# A Nanobody Against an RNase E/G Domain

An isoleucine stands in the loop between a helix and a β-strand of the target, a greasy side chain in a turn that also holds aspartate and glycine. It marks the site studied here, on an RNA-binding protein AU-1/Ribonuclease E/G domain-containing protein from seed plants. The binder is a 124-residue nanobody, numbered sequentially along its chain rather than by an antibody scheme. All structures and rankings below are computed predictions, and none reflects a measured affinity.

Target sequence: MFGQGTSQEKAILDVNLEAAKQIARELRLRDIGGIIVVDFIDMTDDSNKRLIYEEMKKAVEKDRSTVGVSELSKLGLMEITRKRVMCY

Starting nanobody: QVQLVESGGGLVQPGGSLRLSCAASGFTVGNYLMGWFRQDPGKEREFVAALIGPRGVTAYADSVKGRFTISRDNAKNTLYLQMNNPKPEDTAVYYCARDDLSFITWDKEMYDYWGQGTQVTVSS

Computed backbone of the complex, before any changes:
């Protein structure tokens, strides 16, 4: 398991992992649709960036909708696409 | 009380430039998701650009990318949309919007406060 860097880097990773969980929950609870762009706290370790990506993928699995998740960009941005469950 | 007041709209020629302003009161723009939307008569409002967070992360609709720039001035508590090289299809009422989400969304239904709008007309 990668992602056990310095105590500062671990703290940033933990914040980003929790943010991924909270964002996935908010998308589901508010039934947010369309394109979403998330700005995670900057990380330099590619293995940690992958952990954030995998955490988001896991967090959206329980969503009733189809959710697409991109890998983090060089700038730490993740693009999410979600189809709204409640159609009007 | 939260207020958003757009200004700076008007008539512009193709290839020119125009800067829209959105003066905010009742909250600090730097602490919120801020967006610009636009609307043609008889159509739904469509996403133009958004800006969020201390780093000023931005996103743009494909139709305006490279031509429009969203920015803010925290000291003046004002959001801007710089419209360079406007085209006749950019003619619309432009709205400033706010929400307390921690991420950018193109979904107009998520924004909780809106301005009154400012008309931009690009001559043909």
């Amino acid at each position: 398991m990668f992602g056990q860097g310095t105590s500062q880097e671990k703290a940033i990773l933990d914040v980003n992992l929790e943010a991924a969980k909270q964002i996935a929950r908010e998308l589901r609870l508010r039934d947010i649709g369309g394109i979403i762009v998330v700005d995670f706290i900057d990380m330099t370790d590619d293995s940690n960036k992958r952990l954030i990506y995998e955490e988001m993928k896991k967090a959206v699995e329980k969503d009733r909708s189809t959710v697409g998740v991109s890998e983090l960009s060089k700038l730490g941005l993740m693009e999410i696409t979600r189809k709204r469950v409640m159609c009007y | 009380q939260v207020q958003l007041v757009e200004s700076g709209g008007g008539l512009v020629q193709p290839g020119g430039s125009l800067r829209l302003s959105c003066a905010a009161s009742g909250f600090t723009v730097g602490n919120y998701l801020m967006g610009w939307f636009r609307q043609d008569p008889g159509k739904e409002r469509e996403f133009v650009a958004a800006l969020i967070g201390p780093r000023g992360v931005t996103a743009y609709a494909d139709s305006v990318k490279g031509r429009f720039t969203i920015s803010r001035d925290n000291a003046k508590n004002t959001l801007y949309l710089q419209m360079n090289n406007p085209k006749p299809e950019d003619t619309a009422v432009y709205y400033c919007a706010r929400d307390d989400l921690s991420f950018i969304t193109w979904d107009k239904e998520m924004y909780d406060y809106w301005g009154q709008g400012t008309q931009v007309t690009v001559s043909s």

In the starting model, the binder's CDR3 loop runs along the target strand, with Ile104 and Trp106 making backbone hydrogen bonds to target Val37 and Ile35. Binder Phe103 sits between that strand and the helix, against Ile23, Leu27, Ile32, Ile36 and Val38. From CDR2, Arg55 forms salt bridges with target Asp39 and Asp42, while Val57 rests on Asp39 and Leu77. Each mutant is built from the current lead, initially this design, and compared with it.

## The helix, the loop and the adjoining strand

W106F and M110E alter the binder tryptophan lying on target Ile35 and the methionine lying on Arg30 and Ile32. The mutant ranks far better and becomes the current lead. Phe106 preserves the packing and backbone bond at Ile35. Glu110 keeps the methionine's contacts while adding a salt bridge to Arg30, and binder Glu109 now leans on target Arg84. The new charge pair is a plausible cause, although the substitutions are not tested separately.

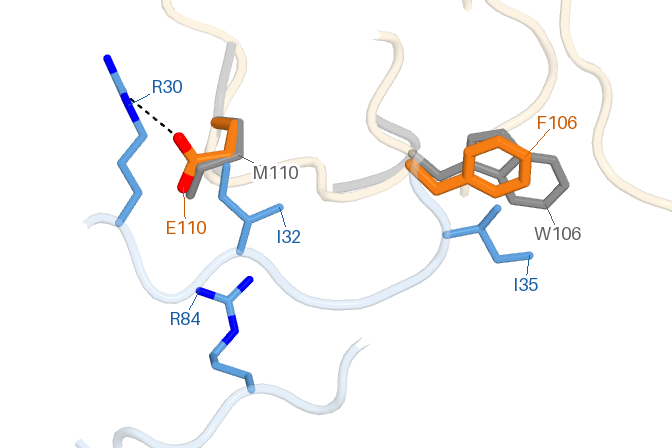
M110E and W106F near target Arg30, Ile32, Ile35 and Arg84, with old side chains in gray, new ones in orange and target residues in blue. Here and below, any dashes link polar atoms that lie close in one sampled model; the text counts only contacts that most of the models share.

T105V replaces a binder threonine that only grazes target Ile32, Gly33, Ile35 and Ile36. It scores above the current lead and is carried forward. Val105 packs against Ile32 and Ile36. Valine has nearly the shape of threonine, with a methyl in place of the hydroxyl, which probably suits these nonpolar neighbors.

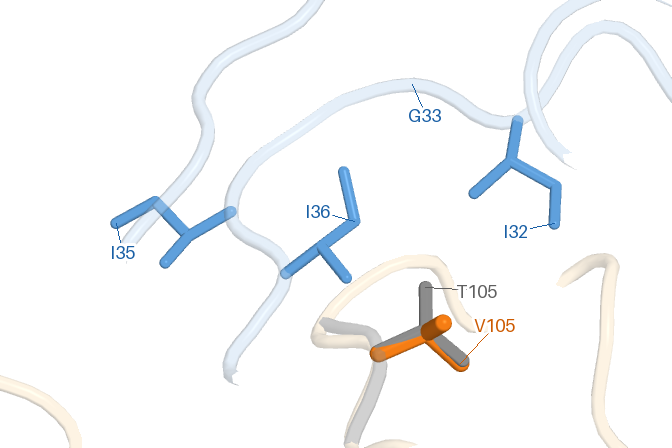
T105V beside target Ile32, Gly33, Ile35 and Ile36.

L101F, V105G and E110A change a leucine that brushes target Glu26, Arg30 and Ile32, the new valine on Ile32 and Ile36, and the glutamate paired with Arg30. The calculation strongly disfavors the combination and cannot place it reliably. Removing both the valine's packing and the glutamate's charge could explain this, though the added ring may contribute.

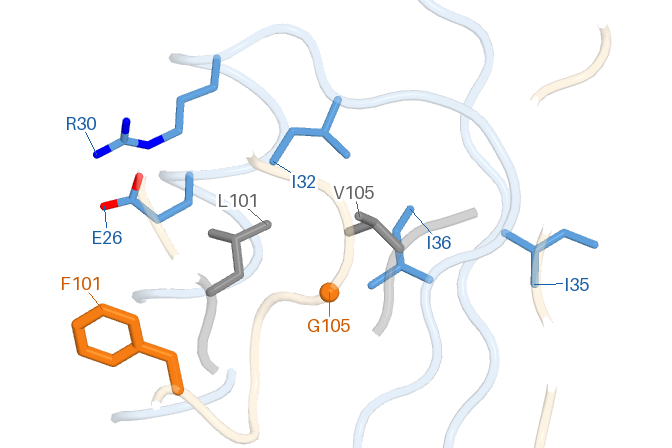
V105G and L101F with target Glu26, Arg30, Ile32, Ile35 and Ile36.

A59S, L101Y and F103Y involve an alanine at the fringe of target Val37, the same leucine, and the phenylalanine set among Ile23, Glu26, Leu27, Ile32, Ile36 and Val38. This mutant ranks far worse, and its position on the target is uncertain. A hydroxyl at 103 may be costly in such greasy surroundings, but the other substitutions cannot be excluded.

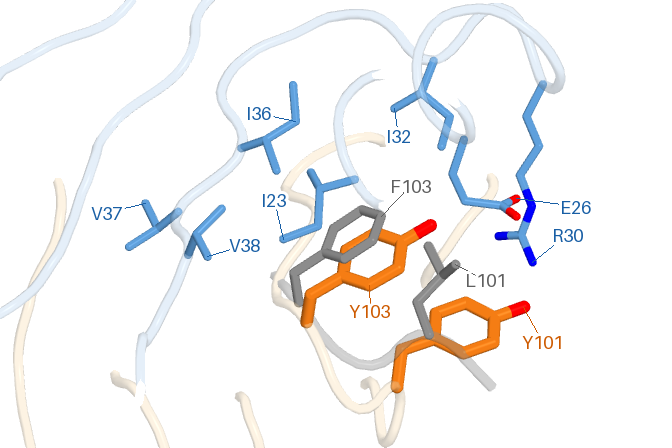
F103Y and L101Y with target Ile23, Glu26, Arg30, Ile32, Ile36 and Val38.

F106V shrinks the binder residue that covers target Ile35 and bonds to its backbone. The substitution is expected to hurt and is not kept. Val106 retains both interactions and also reaches Gly34, so the contacts alone do not explain the decline. A broad ring may simply cover Ile35 better.

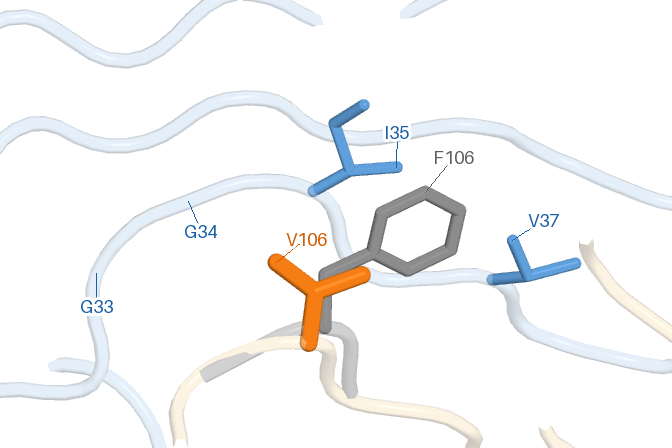
F106V beside target Gly33, Gly34, Ile35 and Val37.

## The strand edge and target Arg84

F106L and D107L replace the ring on target Ile35 and the neighboring aspartate, which hydrogen-bonds to the Gly33 backbone and forms a salt bridge with Arg84. The pair scores far below the current lead, without a dependable model of the complex. A leucine side chain can make neither polar interaction, a likely cost in addition to losing the ring.

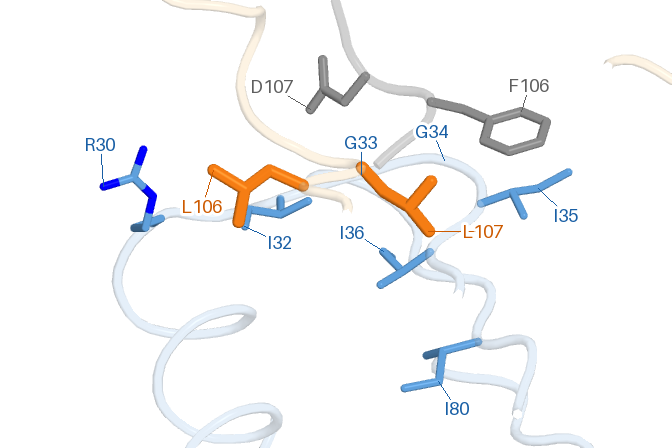
F106L and D107L, overlaid on the earlier design's pose, near target Ile32, Gly33, Gly34 and Ile35.

T28A, D99S and E109S affect a CDR1 threonine with no stable target contact, an aspartate that skims target Arg30, and the glutamate resting on Arg84. The calculation favors this mutant, and all three substitutions pass into the current lead. Ser109 hydrogen-bonds to Arg84, whereas binder Ala28 and Ser99 make no lasting contact. That bond may account for the gain, but an indirect effect on loop shape is also possible.

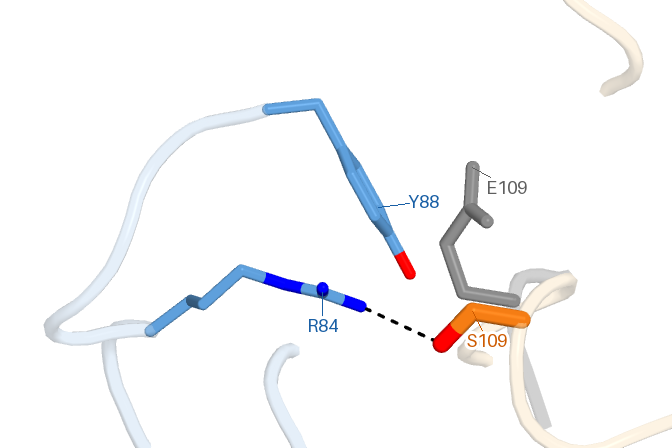
E109S beside target Arg84 and Tyr88.

L101I, I104L and S109R alter the leucine now packed on target Arg30, the isoleucine that packs on and backbone-bonds to Val37, and the serine bonded to Arg84. The result ranks far worse. Ile101 adds contact with Ile32, Leu104 holds Val37, and binder Arg55 gains a bond to the target Leu75 backbone. However, Arg109 brings a positive charge against Arg84, and the bonds from binder Phe106 to Ile35 and Asp107 to Gly33 disappear. Repulsion may be prying this end of CDR3 away.

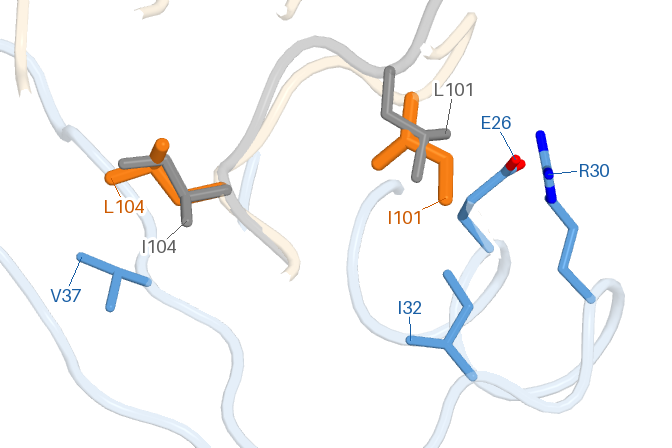
I104L and L101I with target Glu26, Arg30, Ile32 and Val37.

A59V, I104F and S109K enlarge the binder alanine and isoleucine beside target Val37 and the serine at Arg84. Together they are expected to hurt greatly. Val59 packs on Val37, Phe104 adds Ile35 to its contacts, Lys109 bonds to the Arg30 backbone, and binder Arg55 again reaches the Leu75 backbone. Yet Ser109's bond to Arg84 is gone, Val105 leaves Ile36, and Asp107 releases Gly33. The new contacts seem to come at the price of displacing the loop.

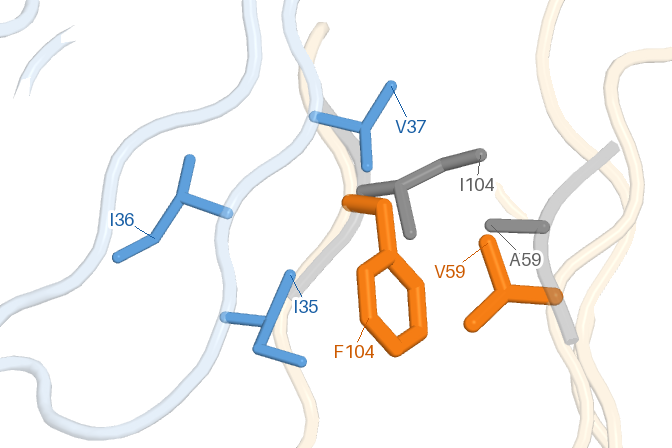
I104F and A59V with target Ile35, Ile36 and Val37.

## The hydrophobic patch between helix and strand

F103G and E110Q change the ring wedged between the target's helix and strand and the glutamate paired with Arg30. The mutant scores far below the current lead, and no trustworthy placement emerges. Glycine leaves the patch uncovered and glutamine lacks the charge, so either loss could be responsible.

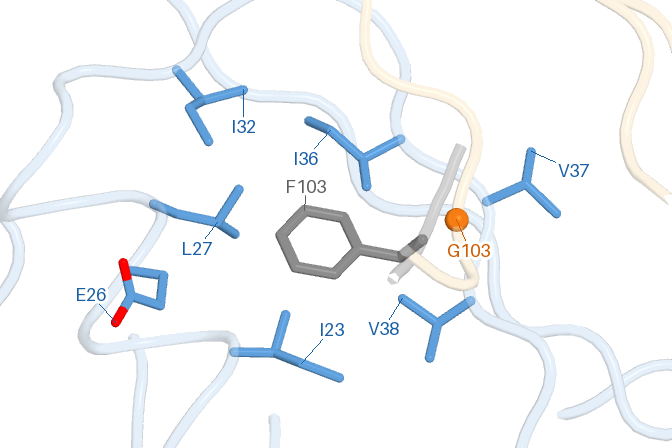
F103G with target Ile23, Glu26, Leu27, Ile32, Ile36 and Val38.

V105P substitutes the binder valine that lies against target Ile32 and Ile36. This single change is heavily disfavored by the calculation, which finds no convincing arrangement for the complex. Proline is nonpolar, but it restricts the backbone and lacks an amide hydrogen. Between the strand-pairing residues 104 and 106, it probably distorts the extended conformation.

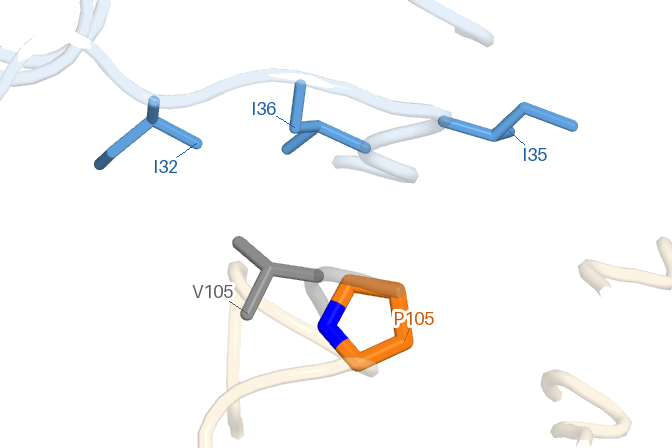
V105P beside target Ile32, Ile35 and Ile36.

I104E and V105S exchange the side chains packed on target Val37 and on Ile32 and Ile36. The mutant ranks far worse, with its binding mode unresolved. Burying a carboxylate and a hydroxyl against hydrocarbon would strip them of water without supplying new partners, which may explain the result.

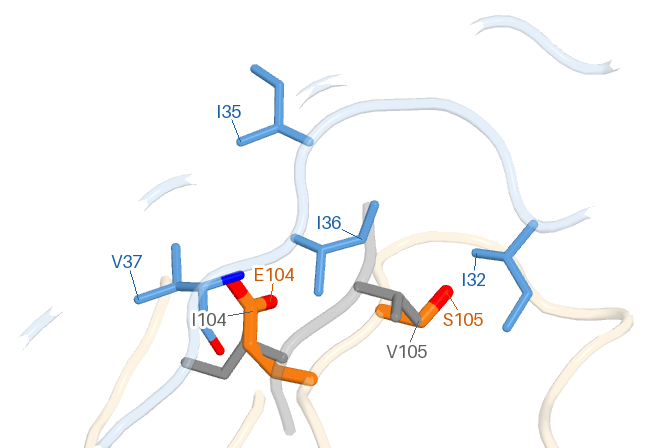
I104E and V105S with target Ile32, Ile35, Ile36 and Val37.

## Both ends of the target strand

V57Y, I104Y and S109Y put tyrosine in place of the binder residues touching target Asp39 and Leu77, Val37, and Arg84, respectively. The calculation strongly disfavors the set and yields no credible complex. Crowding is a reasonable guess, although it cannot be traced to any one position.

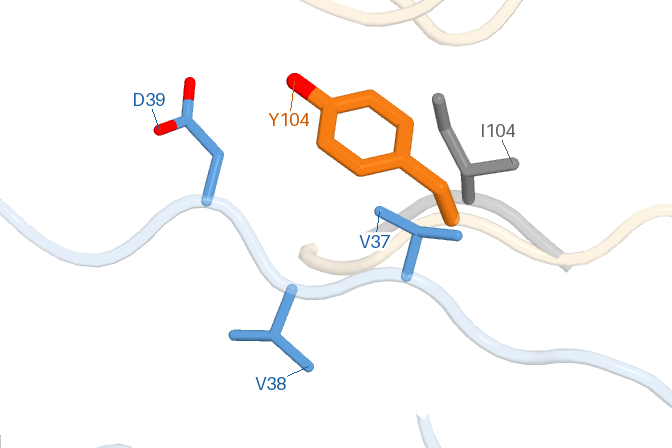
I104Y beside target Val37, Val38 and Asp39.

F106Y and D107F modify the ring on target Ile35 and the aspartate linking Gly33 and Arg84. The pair is expected to hurt severely, and the nanobody cannot be positioned with confidence. Tyrosine preserves a ring at 106, so the loss of the aspartate's polar interactions is the more obvious suspect.

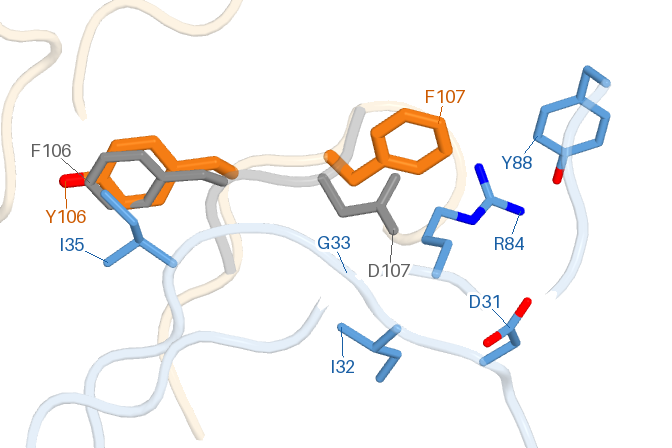
D107F and F106Y with target Asp31, Gly33, Ile35 and Arg84.

V57Q and I104Q replace the valine on target Asp39 and Leu77 and the isoleucine on Val37. This mutant falls far below the current lead in score and has no well-defined docking geometry. Flexible polar side chains are probably poor substitutes for compact, branched ones against Leu77 and Val37.

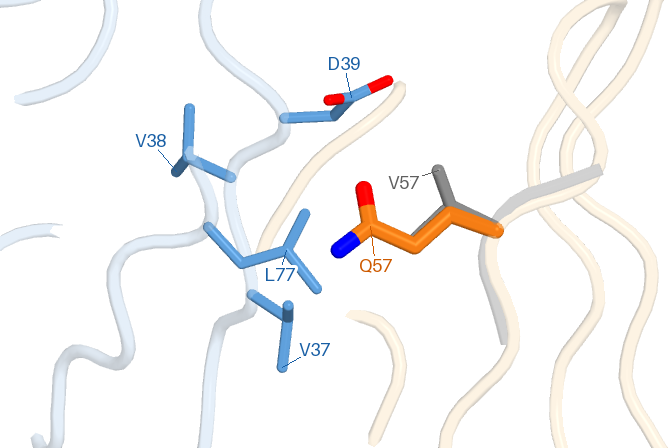
V57Q, overlaid on the earlier design's pose, near target Val37, Val38, Asp39 and Leu77.

R55S, I104L and D107E change the arginine paired with target Asp39 and Asp42, the isoleucine on Val37, and the aspartate at Gly33 and Arg84. The combination ranks far worse. Leu104 maintains its contacts, but Ser55 hardly reaches Asp39, Glu107 only grazes Gly33 and Arg84, and binder Val105 slips off Ile32. Losing salt bridges at both ends likely matters, and the behavior of Glu107 suggests that charge alone is insufficient at that position.

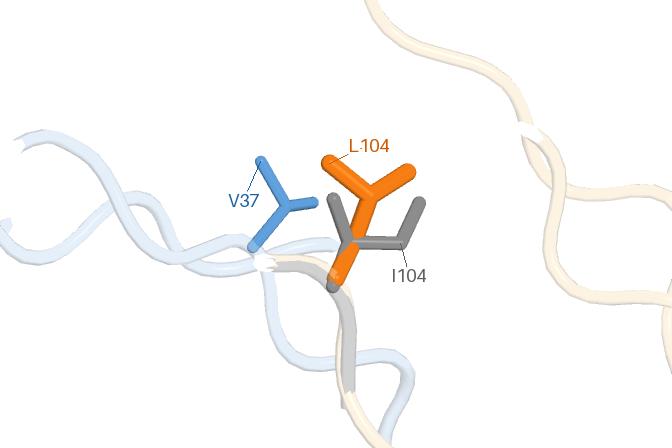
I104L beside target Val37.

## The target's Gly33 turn

D107Y alters only the binder aspartate that joins the target Gly33 backbone to Arg84. It scores far below the current lead. Tyr107 packs on Arg84 and hydrogen-bonds to it, but the salt bridge and the Gly33 bond are lost, as is the bond from binder Ser109 to Arg84. A large neutral ring apparently cannot replace this compact polar network.

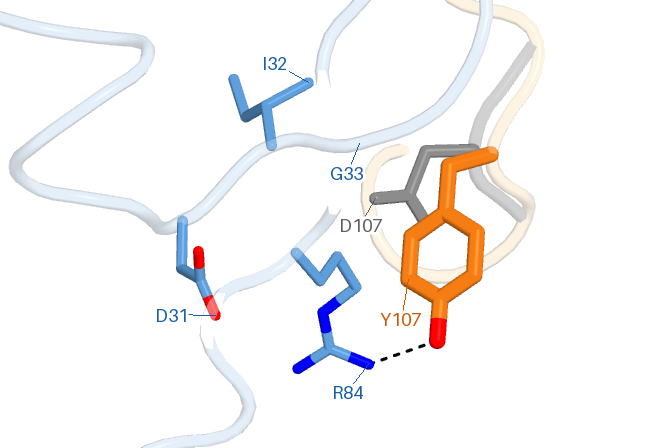
D107Y with target Asp31, Ile32, Gly33 and Arg84.

A59V, I104G and D107N change the alanine near target Val37, the isoleucine packed on it, and the same aspartate. The mutant is strongly disfavored by the calculation. Val59 gains contact with Val37 and binder Leu101 with Ile32, but Gly104 keeps only its backbone bond. Asn107 holds Gly33 without the salt bridge, while binder Val105 loses Ile32 and Ser109 loses Arg84. Reduced packing and the missing charge may both contribute.

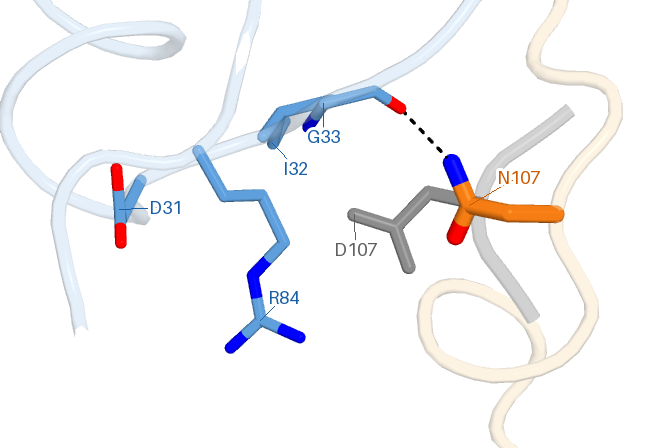
D107N with target Asp31, Ile32, Gly33 and Arg84.

## The interface as a whole

The best design carries T28A, D99S, T105V, W106F, E109S and M110E. It ranks far better than the starting nanobody, and its interface is predicted with confidence.

Final nanobody: QVQLVESGGGLVQPGGSLRLSCAASGFAVGNYLMGWFRQDPGKEREFVAALIGPRGVTAYADSVKGRFTISRDNAKNTLYLQMNNPKPEDTAVYYCARSDLSFIVFDKSEYDYWGQGTQVTVSS

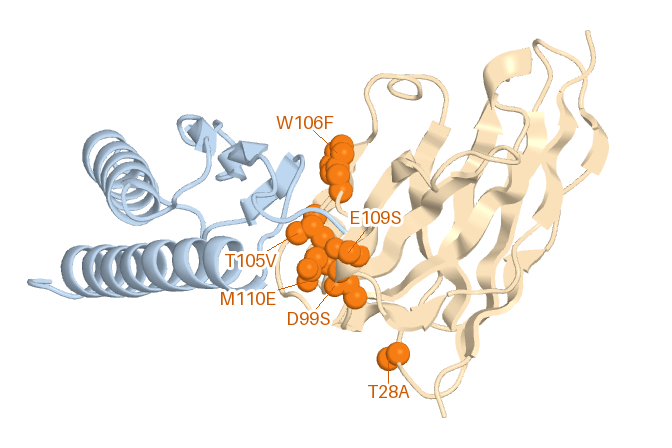
The final complex, with the target in pale blue, the binder in pale orange and side chains that differ from the start as orange spheres.

The predictions favor an extended CDR3 that pairs its backbone with target Val37 and Ile35 and covers the nearby hydrophobic surface. In the binder, this means phenylalanine at 103 between helix and strand, isoleucine at 104 on Val37, valine at 105 on Ile32 and Ile36, and an aromatic ring at 106 on Ile35. Leu101 and Val57 add peripheral packing on target Arg30 and Leu77.

Around this core, the predictions favor complementary polar groups: binder Glu110 for target Arg30, Asp107 for Gly33 and Arg84, a small hydrogen-bonding residue at 109 for Arg84, and Arg55 for Asp39 and Asp42.

Single substitutions argue against proline at 105, valine at 106 and tyrosine at 107. Combined mutants argue, less directly, against glycine or polar side chains at 103 to 105, extra bulk at 104, and large or positive residues at 109. In these models, added contacts do not make up for disturbing the strand pairing or the polar network at Gly33 and Arg84.